# Tuning a helical minibinder against an oligoketide cyclase

The target was an oligoketide cyclase from Parvularculaceae, possibly a single domain of the protein.

Target sequence: MGHHQERTFVPFTPTQMFDLVAAVEDYPRFIPWIEALRVKERKAEHLVADMIVKYTIFRESFRSRVALDRPNMAIDVDYIRGPLKSLSNHWRFEKEPNGCTIDFCIDFEFKNPLLQTVANQLIDKAFRRLSSAFTDEAHRRYQPIAATASKTA

The starting binder, our first reference, had 89 residues: DEAIKKAVIEIYKQVKEAKKLALSEEEDPKKALEIVIFLQDSVRELQFFMAFVEPNPGDEEVQLQMRILSNLLKVLEPLKKYLEKKVGN

Structure prediction before any mutation:
């Protein structure tokens, strides 16, 4: 079993970051290896989406169930169909005075133990790239919360 | 990445051994079929993972690694079909 955990501060509200991650149809515009995404089912508290990953000659469709928990500022994604034995990721958006702390973790399991060992060595680098894509998109989409909210003047 | 390169080399070796097993008249074709399917899964797992870990798909080494993996699938699919017929008989 492989695991990646990171906590990152961003100068945007928890609601803004929740909305960014929940807008899965936008992913092809800013995540390089996602060619397309099609929502198969949408309800208030979850969606099911097919994502087409393209990388060189590799092209595969993956299905994920996305649980949307706005009251708790949480998003949980489970991998229903694809090449790995299992894959899930979890987002928490914690309010801060001038922004949001994003608590992101991902759990994964390969069928091949050799590949699990390789993946464990490289996982942090790989998923920092993913989290950076969301942070960069937030800066393109939203205005940062300025320190002008300070009352200590 | 050296870890990815080593993994590609190791899977390549395992596919070569699986081909010998699949073509052997002395070996259990059901066991050989299970190994071939496992290797197909392994190749697809590594191809998927490379999308996350290798930022430049145009890199020559990445292209070579992905081509090797694709070619291994081209070897494995006929072996799978051949073994399926042997197991079905």
């Amino acid at each position: 079993m492989g695991h990646h955990q990171e906590r990152t501060f961003v100068p945007f509200t928890p609601t803004q970051m929740f909305d960014l991650v929940a807008a899965v149809e936008d992913y092809p515009r800013f995540i390089p290896w996602i060619e397309a995404l099609r929502v198969k089912e949408r309800k208030a508290e979850h969606l099911v989406a097919d994502m087409i990953v393209k990388y060189t000659i590799f092209r595969e469709s993956f299905r994920s169930r996305v649980a949307l928990d706005r009251p708790n500022m949480a998003i949980d994604v489970d991998y229903i169909r694809g090449p790995l034995k299992s894959l899930s990721n979890h987002w928490r958006f914690e309010k801060e005075p001038n922004g949001c702390t994003i608590d992101f973790c991902i759990d994964f399991e390969f069928k091949n133990p050799l590949l699990q060992t390789v993946a464990n060595q490289l996982i942090d680098k790989a998923f920092r790239r993913l989290s950076s894509a969301f942070t960069d998109e937030a800066h393109r989409r939203y205005q940062p919360i300025a320190a002008t909210a300070s009352k200590t003047a | 990445d050296e870890a990815i390169k080593k993994a590609v080399i190791e899977i390549y070796k395992q596919v070569k051994e699986a081909k010998k097993l699949a073509l052997s008249e002395e070996e259990d074709p059901k066991k050989a079929l299970e190994i071939v399917i496992f290797l197909q899964d392994s190749v697809r797992e590594l191809q998927f993972f490379m999308a996350f870990v290798e930022p430049n798909p145009g890199d020559e080494e990445v292209q070579l690694q992905m081509r090797i993996l694709s070619n291994l699938l081209k070897v494995l699919e006929p072996l799978k079909k051949y073994l399926e017929k042997k197991v079905g008989n």

The target's site combined helical residues such as Leu115, Leu122 and Arg129, strand residues such as Tyr55 and Phe58, and loop residues including Trp33, Phe110 and Lys111. The binder met it mainly through helix 2. All structures and binding effects here were computed, not measured.

## 1. Glu54Trp/Met66Ser

Glu54Trp/Met66Ser seemed inconsequential for predicted binding, so the reference stayed. Trp54 kept a backbone hydrogen bond to target Tyr55, which needs no particular side chain. Ser66 gave up packing against target Tyr55 and Phe58 but hydrogen-bonded to Thr56, perhaps an even trade.

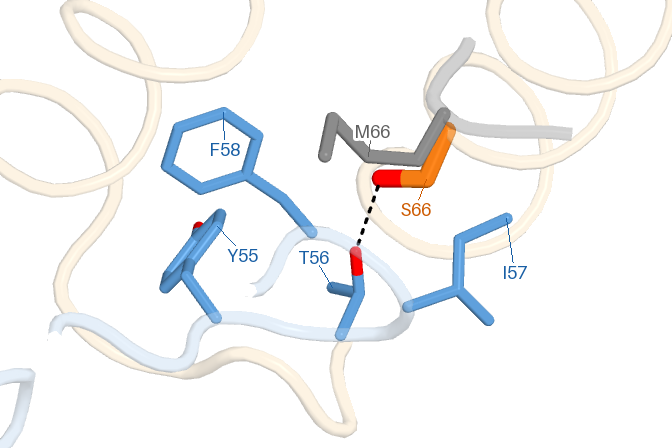
Met66Ser beside target Tyr55, Thr56 and Phe58, with the old side chain gray, the new one orange and target residues blue. The close-ups each come from a single predicted structure, whose polar contacts are dashed; the discussion ignores those that don't recur across predictions.

## 2. Glu10Leu/Phe48Met/Pro55Leu

Predicted binding after Glu10Leu/Phe48Met/Pro55Leu deteriorated. Leu10 only grazed target Leu114, and Leu55 traded packing on target Arg129 for a backbone hydrogen bond to Tyr55. Met48 kept its neighbors, including target Phe58 and Phe62, but may have filled that aromatic pocket less well than a ring.

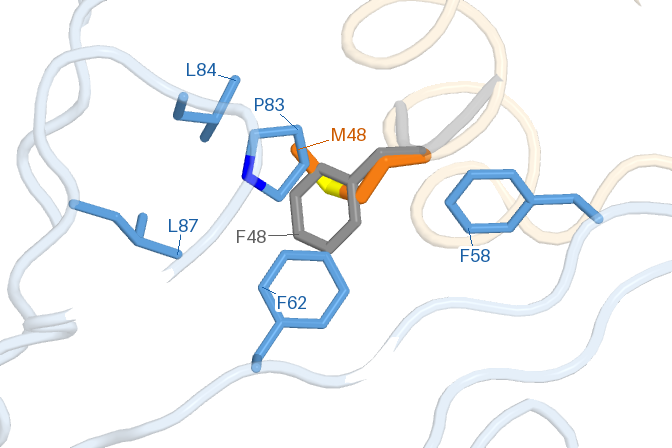
Phe48Met among target Phe58, Phe62, Pro83 and Leu84.

## 3. Val53Asp/Pro55Asp/Pro57Tyr

For Val53Asp/Pro55Asp/Pro57Tyr, the computed call was worse. Both aspartates formed salt bridges with target Lys125, Asp55 also reached Arg129, and Tyr57 still leaned on target Tyr55. However, position 53 left target Ala126, and binder Phe52 lost its backbone hydrogen bond to Arg129. The new charge pairs apparently could not compensate.

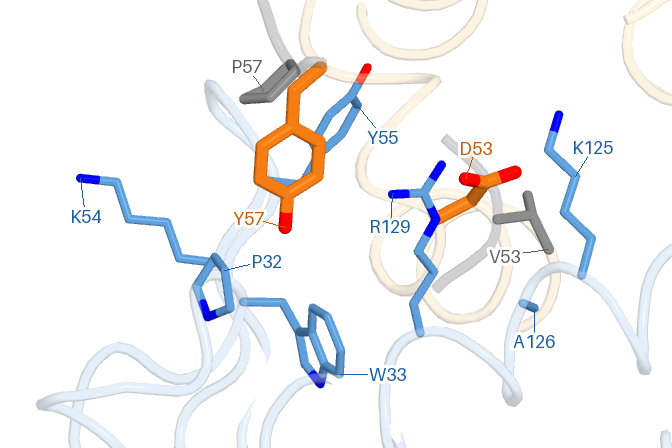
Pro57Tyr and Val53Asp near target Tyr55, Lys125, Ala126 and Arg129.

## 4. Ile11Met/Met50Gln

Ile11Met/Met50Gln appeared unfavorable to predicted binding. Ile11 had rested against target Leu115, whereas Met11 merely brushed Asn112. Position 50 hardly met the target either way, so lost hydrophobic packing at 11 was the more visible explanation.

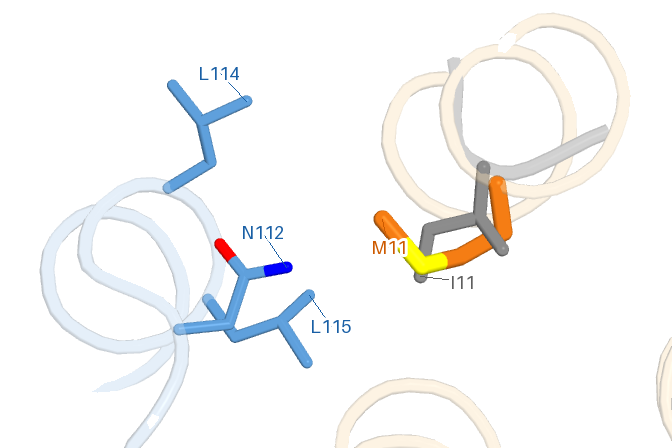
Ile11Met near target Asn112, Leu114 and Leu115.

## 5. Asp41Tyr/Glu45Ile/Glu54Ser

Modelled binding after Asp41Tyr/Glu45Ile/Glu54Ser deteriorated sharply. Tyr41 abandoned a salt bridge with target Lys111 for the backbone of Pro83 and Leu84. Ile45 found hydrophobic partners but could not replace glutamate's hydrogen bonds to the target backbone at Lys111 and Asn112. The backbone bond at position 54 switched from target Tyr55 to Arg129.

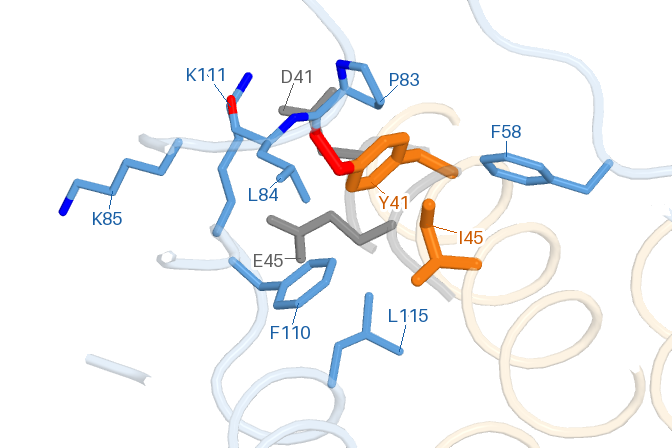
Glu45Ile and Asp41Tyr near target Pro83, Leu84, Phe110 and Lys111.

## 6. Ile11Thr/Ser42Ile/Phe49Asn

Ile11Thr/Ser42Ile/Phe49Asn drew a computed call of far worse. No reliable bound arrangement emerged, so the new contacts were unknown. Ser42 had hydrogen-bonded to target Asn112, Ile11 had met Leu115, and Phe49 had nestled among target Phe110, Ala119, Leu122 and Ile123. A polar asparagine would probably suit that oily patch poorly.

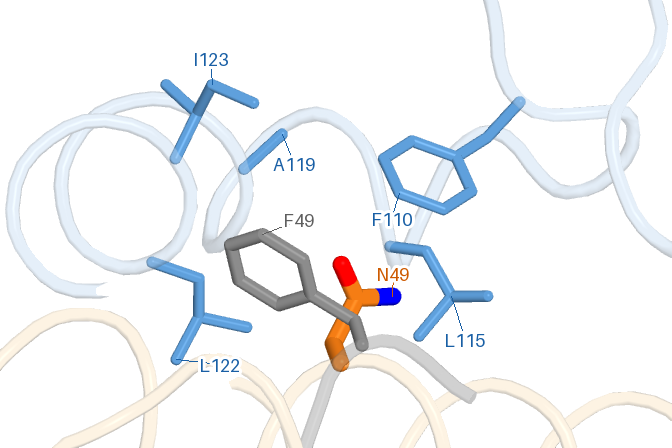
Phe49Asn with target Phe110, Ala119, Leu122 and Ile123.

## 7. Asp1Ser/Glu45Ala

Asp1Ser/Glu45Ala seemed to make little difference to predicted binding, and the reference stood. Ser1 largely let go of target Leu122. Ala45 lost glutamate's hydrogen bonds but touched target Pro83 and Phe110, while binder Phe48 gained target Val53 and Leu87. Those hydrogen bonds therefore looked dispensable.

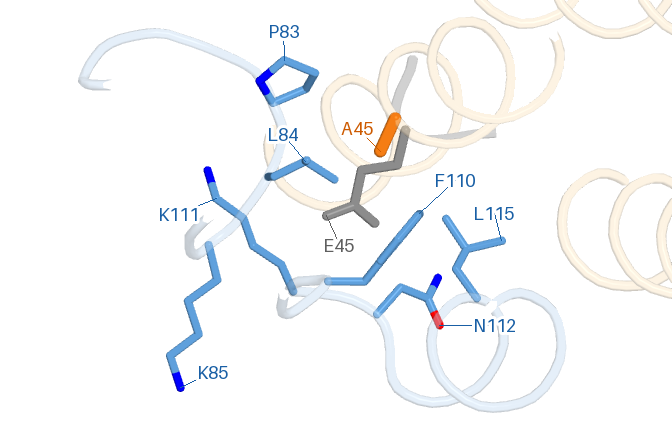
Glu45Ala near target Pro83, Phe110, Lys111 and Asn112.

## 8. Phe48Asn/Phe52Tyr

Predicted binding after Phe48Asn/Phe52Tyr fell steeply. Asn48 lost target Phe58 and Leu84. Tyr52 left target Trp33 and Arg129 for a different pocket, hydrogen-bonding to Tyr79 and Asn89. The binder had shifted, possibly because a polar residue at 48 no longer anchored it or because the added hydroxyl needed partners.

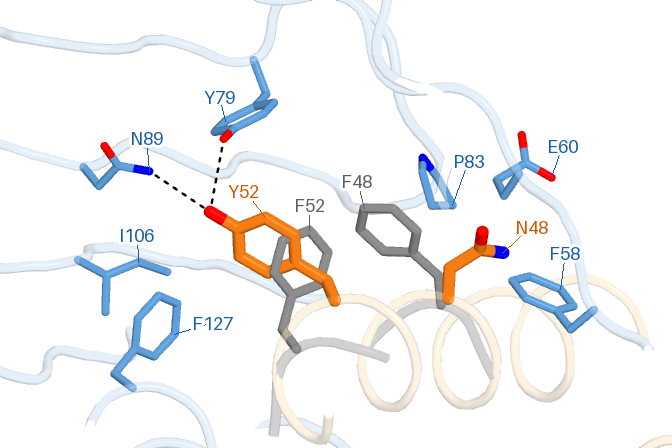
Phe52Tyr and Phe48Asn near target Phe58, Glu60, Tyr79 and Asn89, with the old binder laid onto the new pose.

## 9. Glu45Val/Pro55Ile

For Glu45Val/Pro55Ile, the computed call was far worse. Val45 lay against hydrophobic target residues without hydrogen bonding, Ile55 scarcely reached target Arg129, and binder Ile11 slipped off Leu115. Since alanine had been tolerated at 45, the trouble with valine and isoleucine may have been their beta-branching, though neither was tested alone.

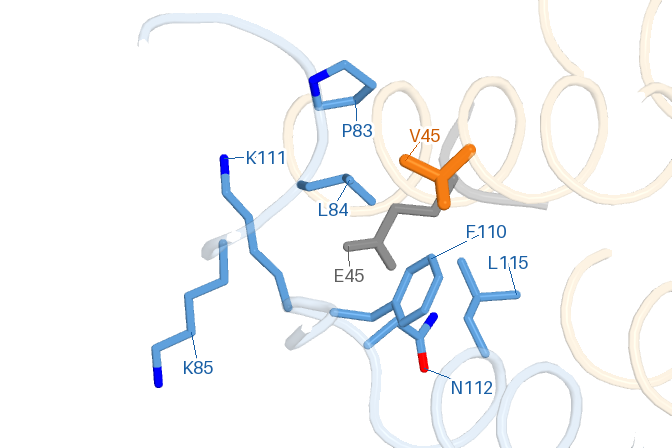
Glu45Val near target Leu84, Phe110, Lys111 and Leu115.

## 10. Gln47Met/Phe49Ile

Gln47Met/Phe49Ile appeared favorable to predicted binding, and this variant became the reference. Met47 kept target Phe58 and added Ile57, a sensible match for a nonpolar chain. Ile49 kept target Phe110 and Ala119 while exchanging Leu122 and Ile123 for Leu115 and Val118. Either mutation, or both, may have improved the hydrophobic fit.

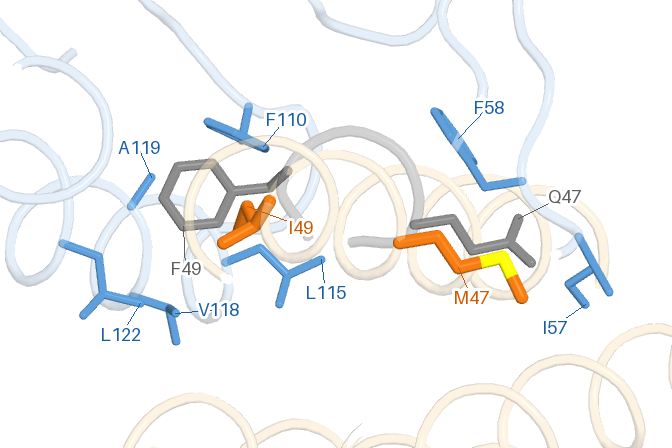
Phe49Ile and Gln47Met against target Ile57, Phe58, Phe110, Leu115 and Val118.

## 11. Phe52Val/Pro55Glu/Glu84Gln

Modelled binding after Phe52Val/Pro55Glu/Glu84Gln improved, and all three were carried into the new reference. Val52 retained target Trp33 and the backbone bond to Arg129 while adding Ala126. Glu55 settled against Arg129, which proline had by then only skimmed; the charges were complementary, though no salt bridge appeared. Position 84 made no lasting target contact before or after.

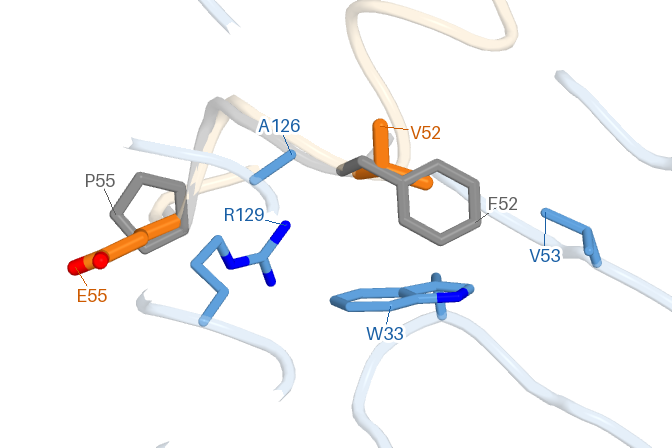
Phe52Val and Pro55Glu near target Trp33, Ala126 and Arg129.

## 12. Met50Glu/Glu55Ala/Gln63Phe

Met50Glu/Glu55Ala/Gln63Phe received a computed call of worse. Ala55 hardly reached target Arg129, binder Ala51 lost a backbone bond to that arginine, and Val52 left target Trp33. Positions 50 and 63 had little target contact in either form, so shortening residue 55 was a plausible contributor.

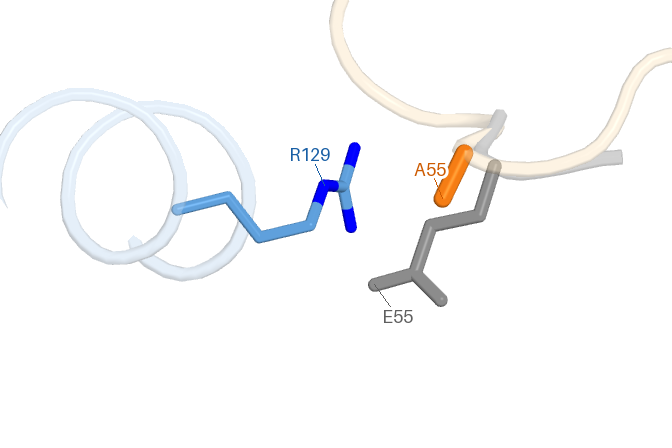
Glu55Ala beside target Arg129.

## 13. Glu54Trp/Asn56Leu

Glu54Trp/Asn56Leu seemed unfavorable to predicted binding. Trp54 preserved the contacts with target Tyr55, and Leu56 stayed as peripheral as asparagine, so their own contacts explained little. Nearby, the backbone bond to target Arg129 moved from binder Ala51 to Val53, which lost target Lys125.

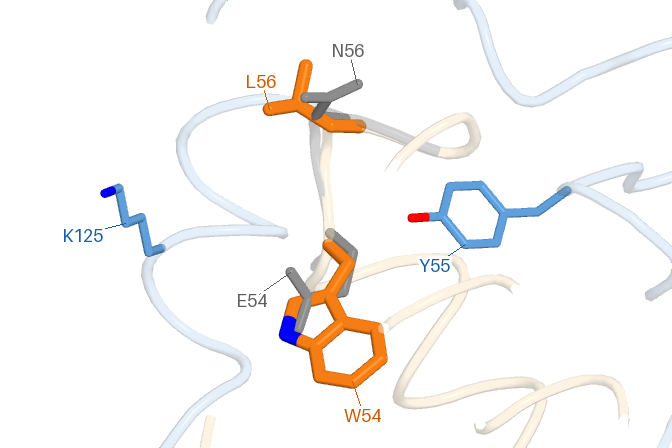
Glu54Trp and Asn56Leu near target Tyr55 and Lys125.

## 14. Phe38Arg/Ile49Val/Val52Ala

Predicted binding after Phe38Arg/Ile49Val/Val52Ala declined. Arg38 lost the phenylalanine's contact with target Asn112. Val49 held only target Phe110, releasing Leu115, Val118 and Ala119, while Ala52 swapped target Trp33 and Ala126 for Ile123. The smaller side chains probably left the hydrophobic surface underfilled.

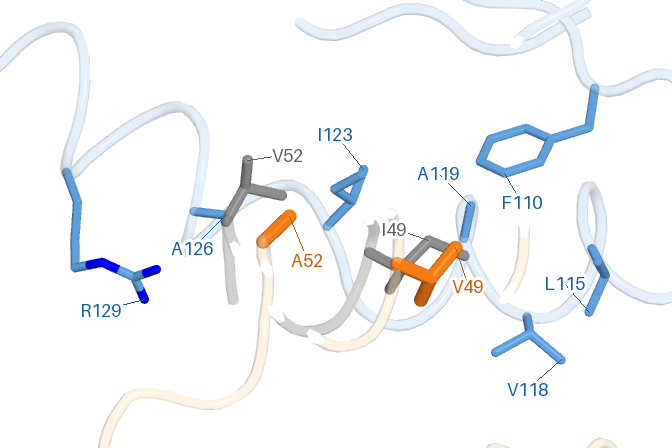
Ile49Val and Val52Ala near target Phe110, Leu115, Val118 and Ala126.

## 15. Ala51Pro/Pro57Asp

For Ala51Pro/Pro57Asp, the computed call was far worse. Both positions still touched target Tyr55, but Pro51 lost the backbone bond to Arg129. Proline may have distorted helix 2, since binder Phe48 also left target Phe58 and Ile49 left Leu115 and Val118.

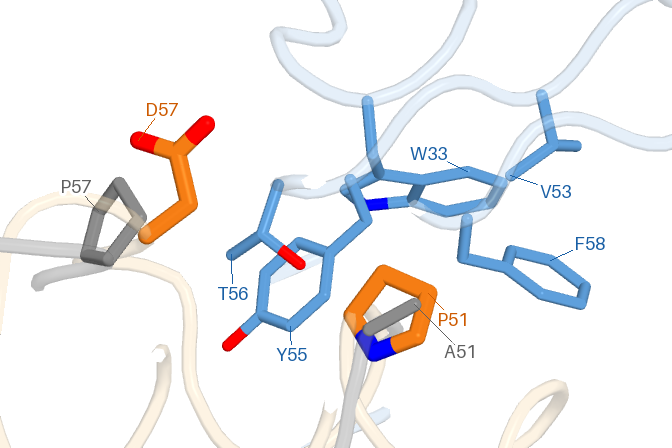
Ala51Pro and Pro57Asp near target Trp33, Tyr55 and Phe58.

## 16. Asp41Tyr/Glu55Gln/Asn56Trp

Asp41Tyr/Glu55Gln/Asn56Trp appeared unfavorable to predicted binding. Tyr41 touched target Lys111 without the salt bridge, and Gln55 traded target Arg129 for a backbone bond to Tyr55. Trp56 added packing on target Pro32 and Tyr55, apparently too little to offset removing two acids from basic surroundings.

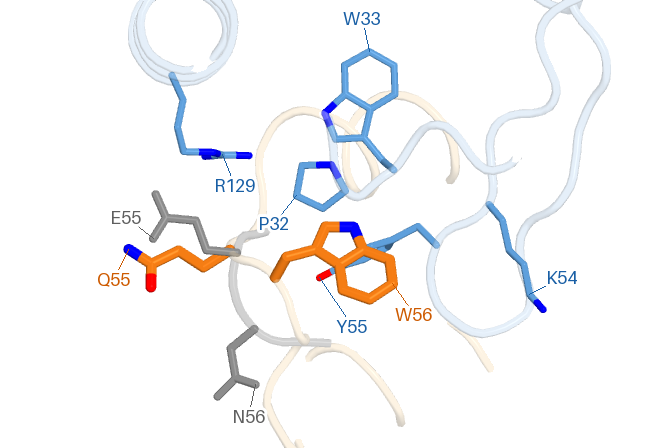
Asn56Trp and Glu55Gln near target Pro32, Tyr55 and Arg129.

## What this target wants from a binder

The best design was variant 11, carrying Gln47Met/Phe49Ile/Phe52Val/Pro55Glu/Glu84Gln. Its predicted binding was far better than the starting binder's, with a confidently modelled interface.

Final sequence: DEAIKKAVIEIYKQVKEAKKLALSEEEDPKKALEIVIFLQDSVRELMFIMAVVEENPGDEEVQLQMRILSNLLKVLEPLKKYLQKKVGN

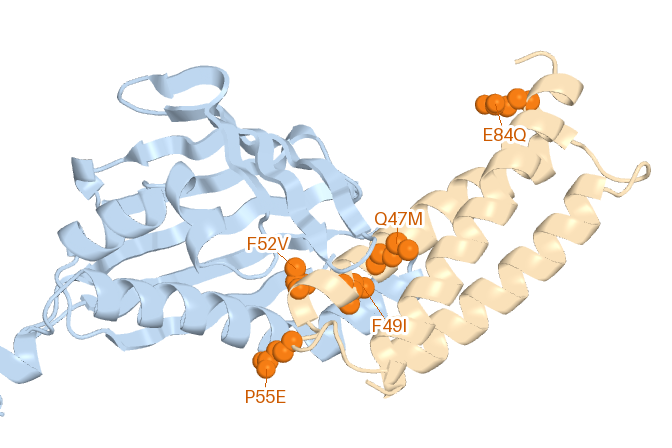
The final complex, with the target pale blue, the binder pale orange and side chains that differ from the start as orange spheres.

Mutations always came in groups, so preferences at single positions remain inferences. The predictions favored a well-fitted hydrophobic face on binder helix 2: methionine at 47 against target Ile57 and Phe58, phenylalanine at 48 beside Phe58 and Phe62, isoleucine at 49 between Phe110 and the target helix, and valine at 52 against Trp33 and Ala126. Binder Ile11 supported this face by covering target Leu115.

Around that core, the predictions favored acids near the target's basic residues, with Asp41 at Lys111 and glutamate at 55 against Arg129. They also favored keeping the backbone hydrogen bonds to target Tyr55 and Arg129. Binder position 45 accepted glutamate or alanine.

The predictions argued against polar residues at binder positions 48, 49 and 53, shrinking Ile49 and Val52 further, beta-branching at 45, proline at 51, and bulky hydrophobic residues at 56.